Shaping a minibinder for an Amborella DUF659 protein

A phenylalanine on one of the target's strands lies where two binder helices come together, one resting on it and the other hydrogen bonding to its backbone. The target is a DUF659 domain-containing protein from Amborella trichopoda, and its partner is an 83-residue minibinder. However plausible they seem, all structures and binding effects here are computed, not measured.

Target sequence: MLGRYVGKWFYDKGIPFDATNSSYFSPVVSAIQKARLEVKPPMAYEFSGPILDEEVEEVRKWIEEYKQSWPWTDITLMSDGWLNKVSKKEFVNFLAYSPKGTAFLSSKDISWMKKDANFYVQLYDQIVEEVGDKHVVQFITDNACACVSVGNKLMDKRKRLV

Starting binder: GRRRREALERRLSAYRLAARLRNGGDPDPQPDNWDRLERLVENLDADDPDDIGAVLVSMVRVLGDDELAYRQMLIALREAIRQ

Binder helix 1 lies across the target's strands, including that phenylalanine, F104. Binder helix 4 follows a helical stretch of the target from L52 to Y66. Every mutation is made in the running best, which is the starting binder until a design improves on it.

Problem: If R22L+L68P were the only difference from the running best, would binding remain the same?

Solution: Yes, predicted binding is about the same, so neither mutation is kept. Binder L22 still rests on target Y97 and adds M78. Proline at 68 exchanges target T102 and A103 for W62 and K100, so gains may offset losses.

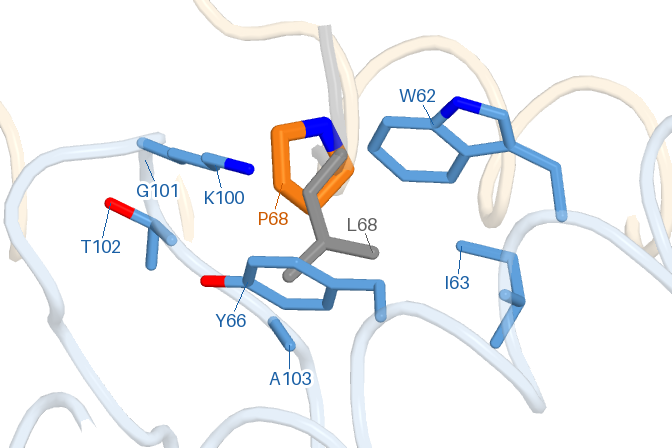
L68P near target W62, Y66 and K100 to A103, with the old side chain gray, the new one orange and target residues blue. The close-ups each come from a single predicted structure, whose polar contacts are dashed; a bond that most other predictions lack is treated as absent in the text.

Problem: What is your verdict on E6F+R71Q: a help, a hindrance, or neither?

Solution: A hindrance, by prediction, and the design is dropped. Binder F6 touches target W82 and N84 but loses the hydrogen bond to N84. Binder R71 lies along target V59, W62 and I63, whereas the shorter glutamine reaches only V59. Either loss could be responsible.

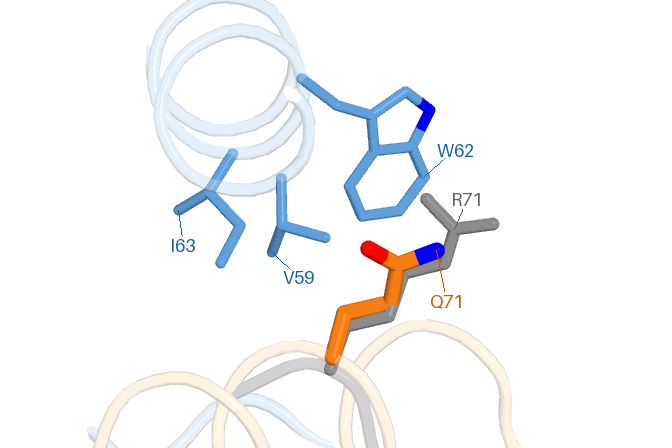
R71Q beside target V59, W62 and I63.

Problem: Would A18G+L21F make a stronger or a weaker candidate?

Solution: Neither; it is modelled as equivalent, and the running best stands. Glycine at 18 only grazes target M78, on which alanine rests. The larger ring at 21 keeps target I140 and adds T76, M78 and Y97, perhaps making up for the missing methyl group.

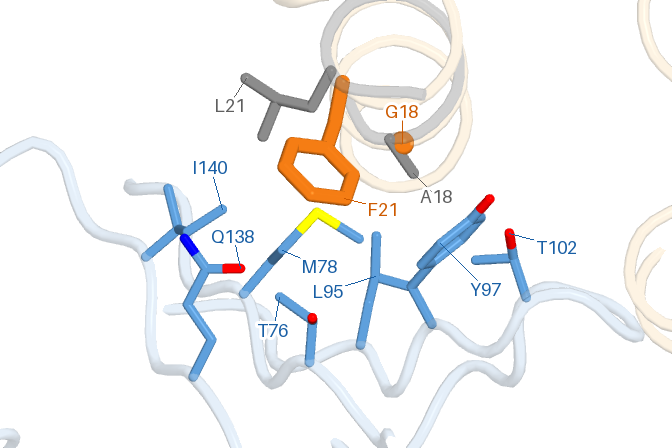
L21F and A18G among target T76, M78, L95, Y97 and I140.

Problem: Is it true, as my colleague thinks, that R10V+R11M binds more poorly than the running best?

Solution: No, computed binding is comparable, though the pair is not adopted. Binder V10 gives up hydrogen bonds to target N93 and S107 but stays against W82 and F91. Binder M11 still covers target F104. These aromatic residues seem to need a side chain's carbon atoms more than its charge.

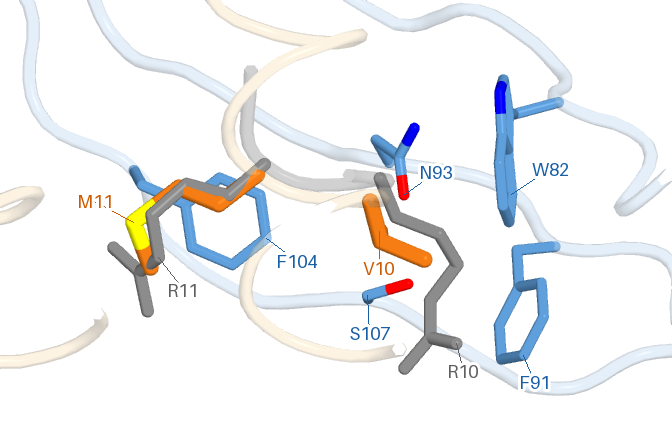
R10V and R11M with target W82, F91, N93, F104 and S107.

Problem: Can you tell me whether R71E+R78D damages the interface?

Solution: Yes, binding is expected to suffer, and both mutations are discarded. Binder D78 replaces a salt bridge to target D53 with a nearby like charge, which probably repels. Binder E71 keeps target V59 and W62 but loses I63, so it may share the blame.

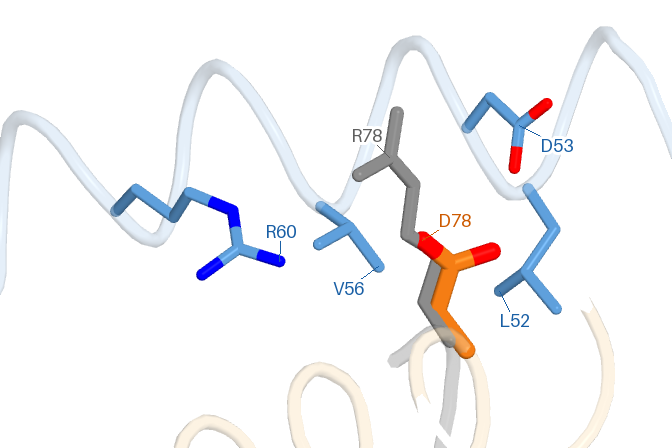
R78D near target L52, D53, V56 and R60.

Problem: Is A14Y+D66S going to bind the target worse?

Solution: Yes, far worse in the prediction, and it is rejected. The binder cannot be placed reliably, leaving only the old contacts as clues. Binder A14 nestles against target N93, L95 and F104, where tyrosine may not fit. Binder D66, in a loop, makes hydrogen bonds to target T102 that serine may not reproduce.

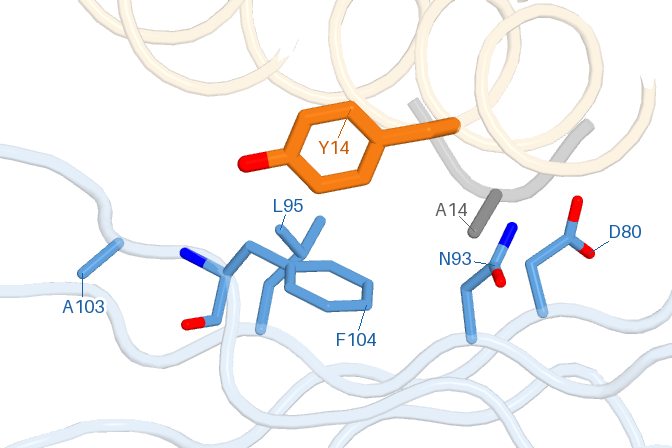
A14Y with target D80, N93, L95 and F104.

Problem: With R10Q+L21F as the only change, would binding stay the same?

Solution: Yes, it is predicted to stay about level, and the running best is unchanged. Binder Q10 loses the hydrogen bond to target S107 but retains W82, F91 and the backbone bond with N93. Binder F21 again spreads onto target T76, M78 and Y97, yet the broader contact brings no net gain.

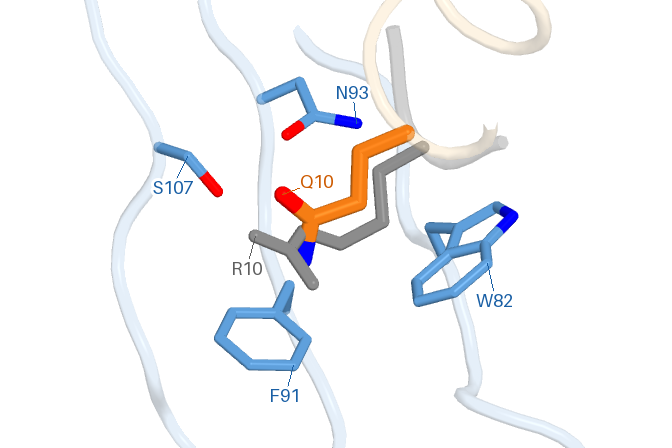
R10Q beside target W82, F91, N93 and S107.

Problem: How would you judge R10L+R11F: help, hindrance, or neither?

Solution: Neither, really, as modelled, so it is set aside. Leucine at 10 trades hydrogen bonds for packing against target N93, F104 and S107 while keeping W82 and F91. Phenylalanine at 11 meets target F104 as arginine does, with no evident reward for pairing aromatic rings.

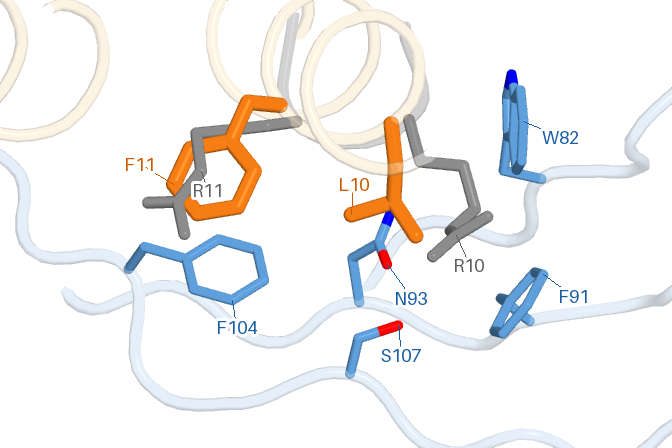
R10L and R11F among target W82, F91, N93, F104 and S107.

Problem: Is R10K+R11V a stronger or a weaker candidate for binding?

Solution: Neither; its predicted binding is equivalent, and it is not carried forward. Binder K10 lies on target W82, F91 and S107 and keeps the backbone bond with N93. Even the small valine at 11 reaches target F104, suggesting that this position tolerates many shapes.

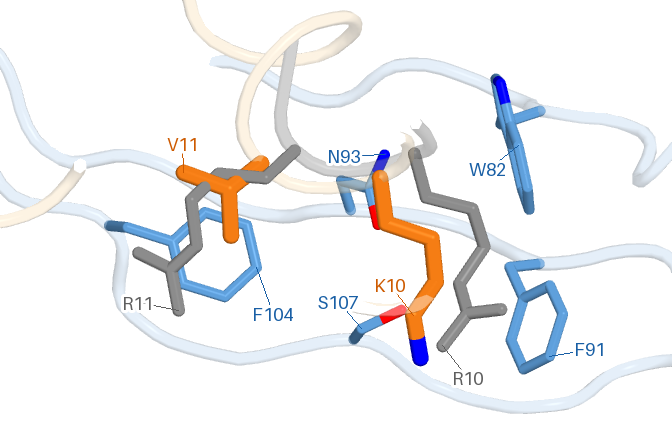
R10K and R11V near target W82, F91, N93, F104 and S107.

Problem: My colleague suspects that D66I+I75R binds more poorly than the running best. Do you agree?

Solution: Yes, the predicted loss is large, and the design is dropped. No dependable bound arrangement emerges. Isoleucine at 66 cannot make aspartate's side-chain hydrogen bonds to target T102. Binder I75 rests on target V59 and R60, so arginine there could bring positive charges together. Either effect might dominate.

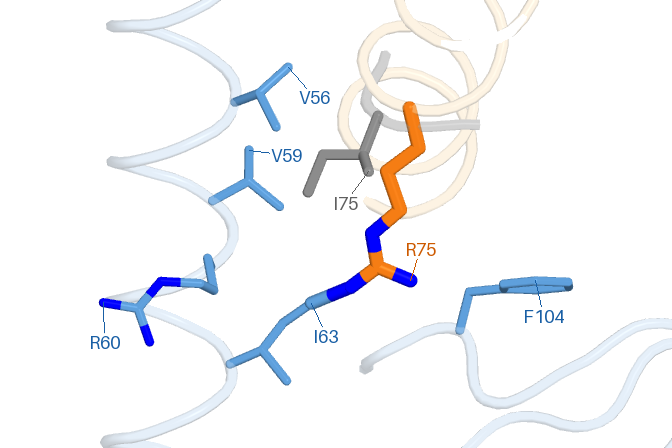
I75R with target V56, V59, R60 and I63.

Problem: Could you say whether L68Q+Q72L harms the interface?

Solution: Yes, modelled binding suffers, so the running best stays. Binder Q68 gains a hydrogen bond to the backbone of target T102 but leaves Y66 and A103. Binder L72 touches target I63 and A103 but forfeits the bond to the F104 backbone. The original placement of nonpolar and polar groups appears to suit this patch better.

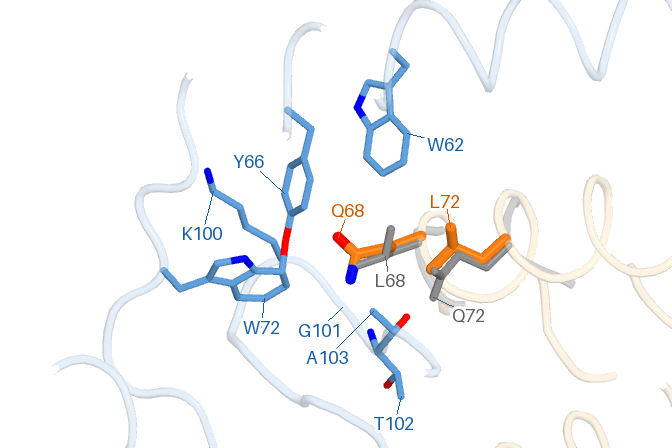
L68Q and Q72L near target W62, Y66, T102 and A103.

Problem: Will R10Q+L21P bind the target worse?

Solution: No, about equally by prediction, and it is not retained. Binder Q10 preserves arginine's contacts in this model. Proline at 21 loses target I140 and finds no lasting partner. Since proline also tends to disturb helices, this tolerance suggests that position 21 contributes little.

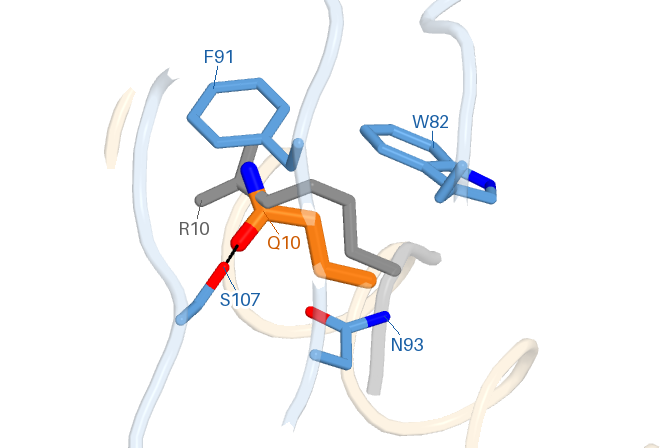
R10Q among target W82, F91, N93 and S107.

Problem: If only D66Q+L68M separated a design from the running best, would binding be unchanged?

Solution: No, it is predicted to decrease, and the pair is discarded. Binder Q66 merely brushes target T102, losing the hydrogen bonds there. Binder M68 leaves target G101 and T102 but remains packed among W62, I63, Y66 and A103. The lost bonds are a plausible cause, although neither mutation is tested alone.

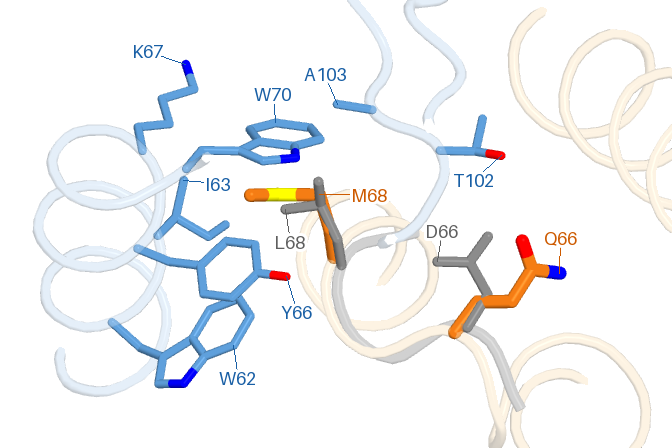
L68M and D66Q with target W62, I63, Y66, T102 and A103.

Problem: Would you call R10N+L21Y a help, a hindrance, or neither?

Solution: Neither, in computed binding, so nothing is carried forward. Binder N10 hydrogen bonds to target W82 and keeps F91 and N93, while losing S107. Binder Y21 adds target M78 to I140. Both positions again accept quite different chemistry.

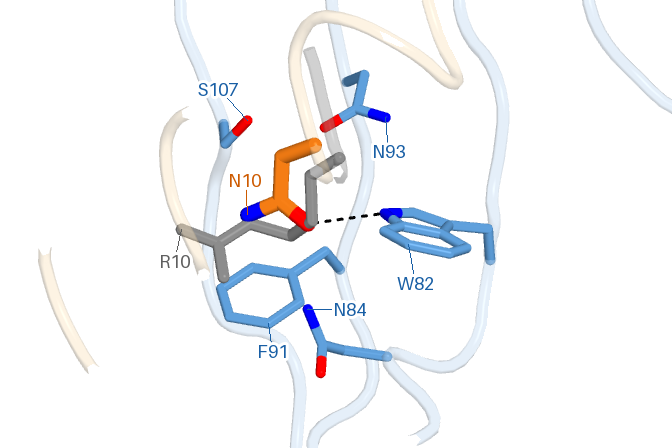
R10N beside target W82, N84, F91, N93 and S107.

Problem: Would A14Y+I52R be a stronger or a weaker candidate?

Solution: Much weaker, the prediction suggests, and it is rejected. The model cannot settle on how this binder docks. Crowding at target N93, L95 and F104 would explain why both designs containing A14Y fare so badly. However, binder I52 in helix 3 rests on target S48, and arginine there may add its own penalty.

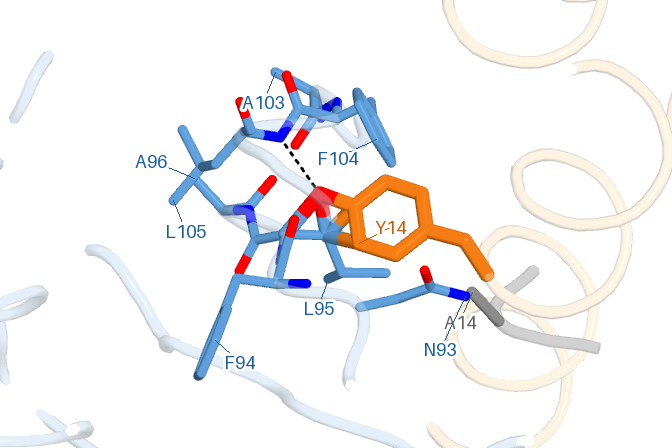
A14Y near target N93, L95, A103 and F104.

Problem: A colleague expects Y15F+L17F to bind more poorly than the running best. What is your opinion?

Solution: It is predicted to bind more strongly, and it becomes the running best. Binder F15 keeps target L95, T102 and F104, and binder F17 touches target D80 as leucine does. Nearby, binder E6, R10 and S13 gain packing against target F91, S107 and W82, respectively. Shedding a hydroxyl or adding a broad ring may seat helix 1 better, but the mutated residues' unchanged partners do not explain the gain.

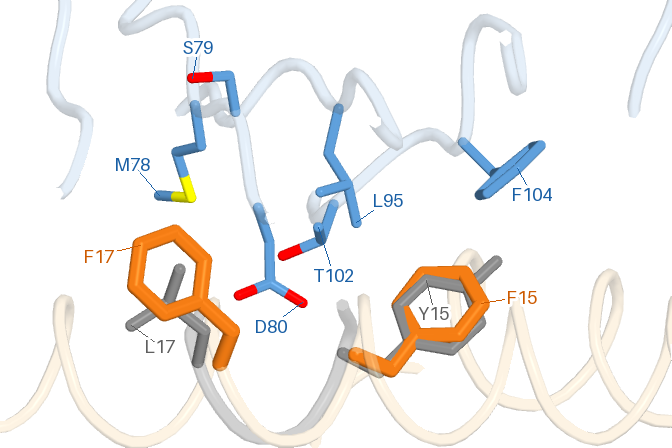
L17F and Y15F with target M78, S79, D80, L95, T102 and F104.

Problem: Would you be able to tell me whether I75V+R78V damages the interface?

Solution: No, it is expected to benefit binding, and both mutations join Y15F+L17F in the running best. Binder V75 keeps target R60 but leaves V59. Binder V78 stays on target L52 and V56 while giving up the salt bridge to D53. Meanwhile, binder L68, R71 and L74 gain target W70, I63 and V56, respectively. Smaller side chains may let helix 4 settle more snugly, though neither valine can be credited alone.

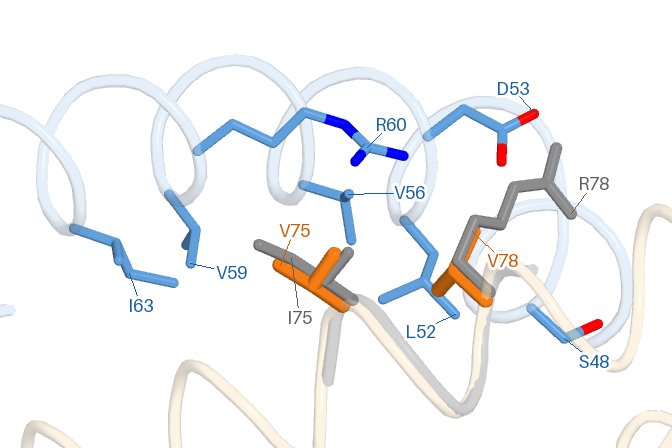
R78V and I75V along target L52, D53, V56, V59 and R60.

The best design overall is Y15F+L17F+I75V+R78V. It is predicted to bind far better than the starting binder, and its interface is modelled with confidence.

Final binder: GRRRREALERRLSAFRFAARLRNGGDPDPQPDNWDRLERLVENLDADDPDDIGAVLVSMVRVLGDDELAYRQMLVALVEAIRQ

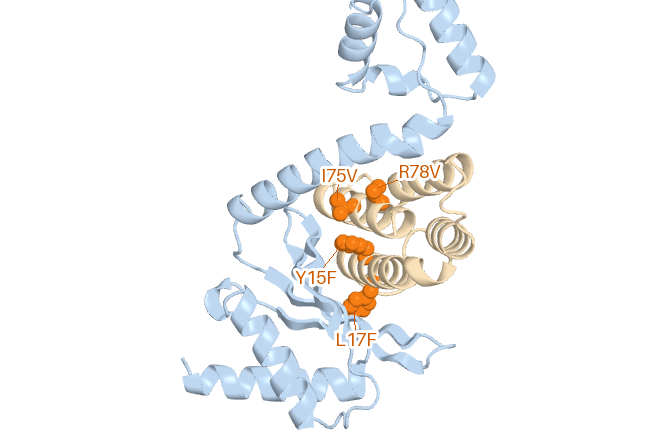
The whole final complex, with the target pale blue, the binder pale orange and the side chains of Y15F+L17F+I75V+R78V as orange spheres.

On the target's strands, the predictions favor a small residue at binder position 14 with aromatic rings nearby. In the final model, binder A14 and F15 share target L95 and F104, while binder F17 spreads over target M78, S79, D80, T141 and D142. Binder positions 10, 11 and 21 accept varied side chains, with no predicted gain from those tried.

Around target T102 to F104, the predictions favor keeping the hydrogen bonds of binder D66 and Q72, with nonpolar L68 between them. Along the target's helical stretch, they favor the long binder R71 across target V59, W62 and I63, and compact nonpolar residues at binder positions 75 and 78. The final salt bridges lie just beyond, from binder E79 to target R60 and from binder R82 to target D53.

Because the mutations come in pairs, the warnings are inferences. The predictions argue against bulk at binder position 14, replacing D66, shortening R71, or swapping the chemistry of positions 68 and 72. They also discourage a positive charge beside target R60 or a negative one beside target D53.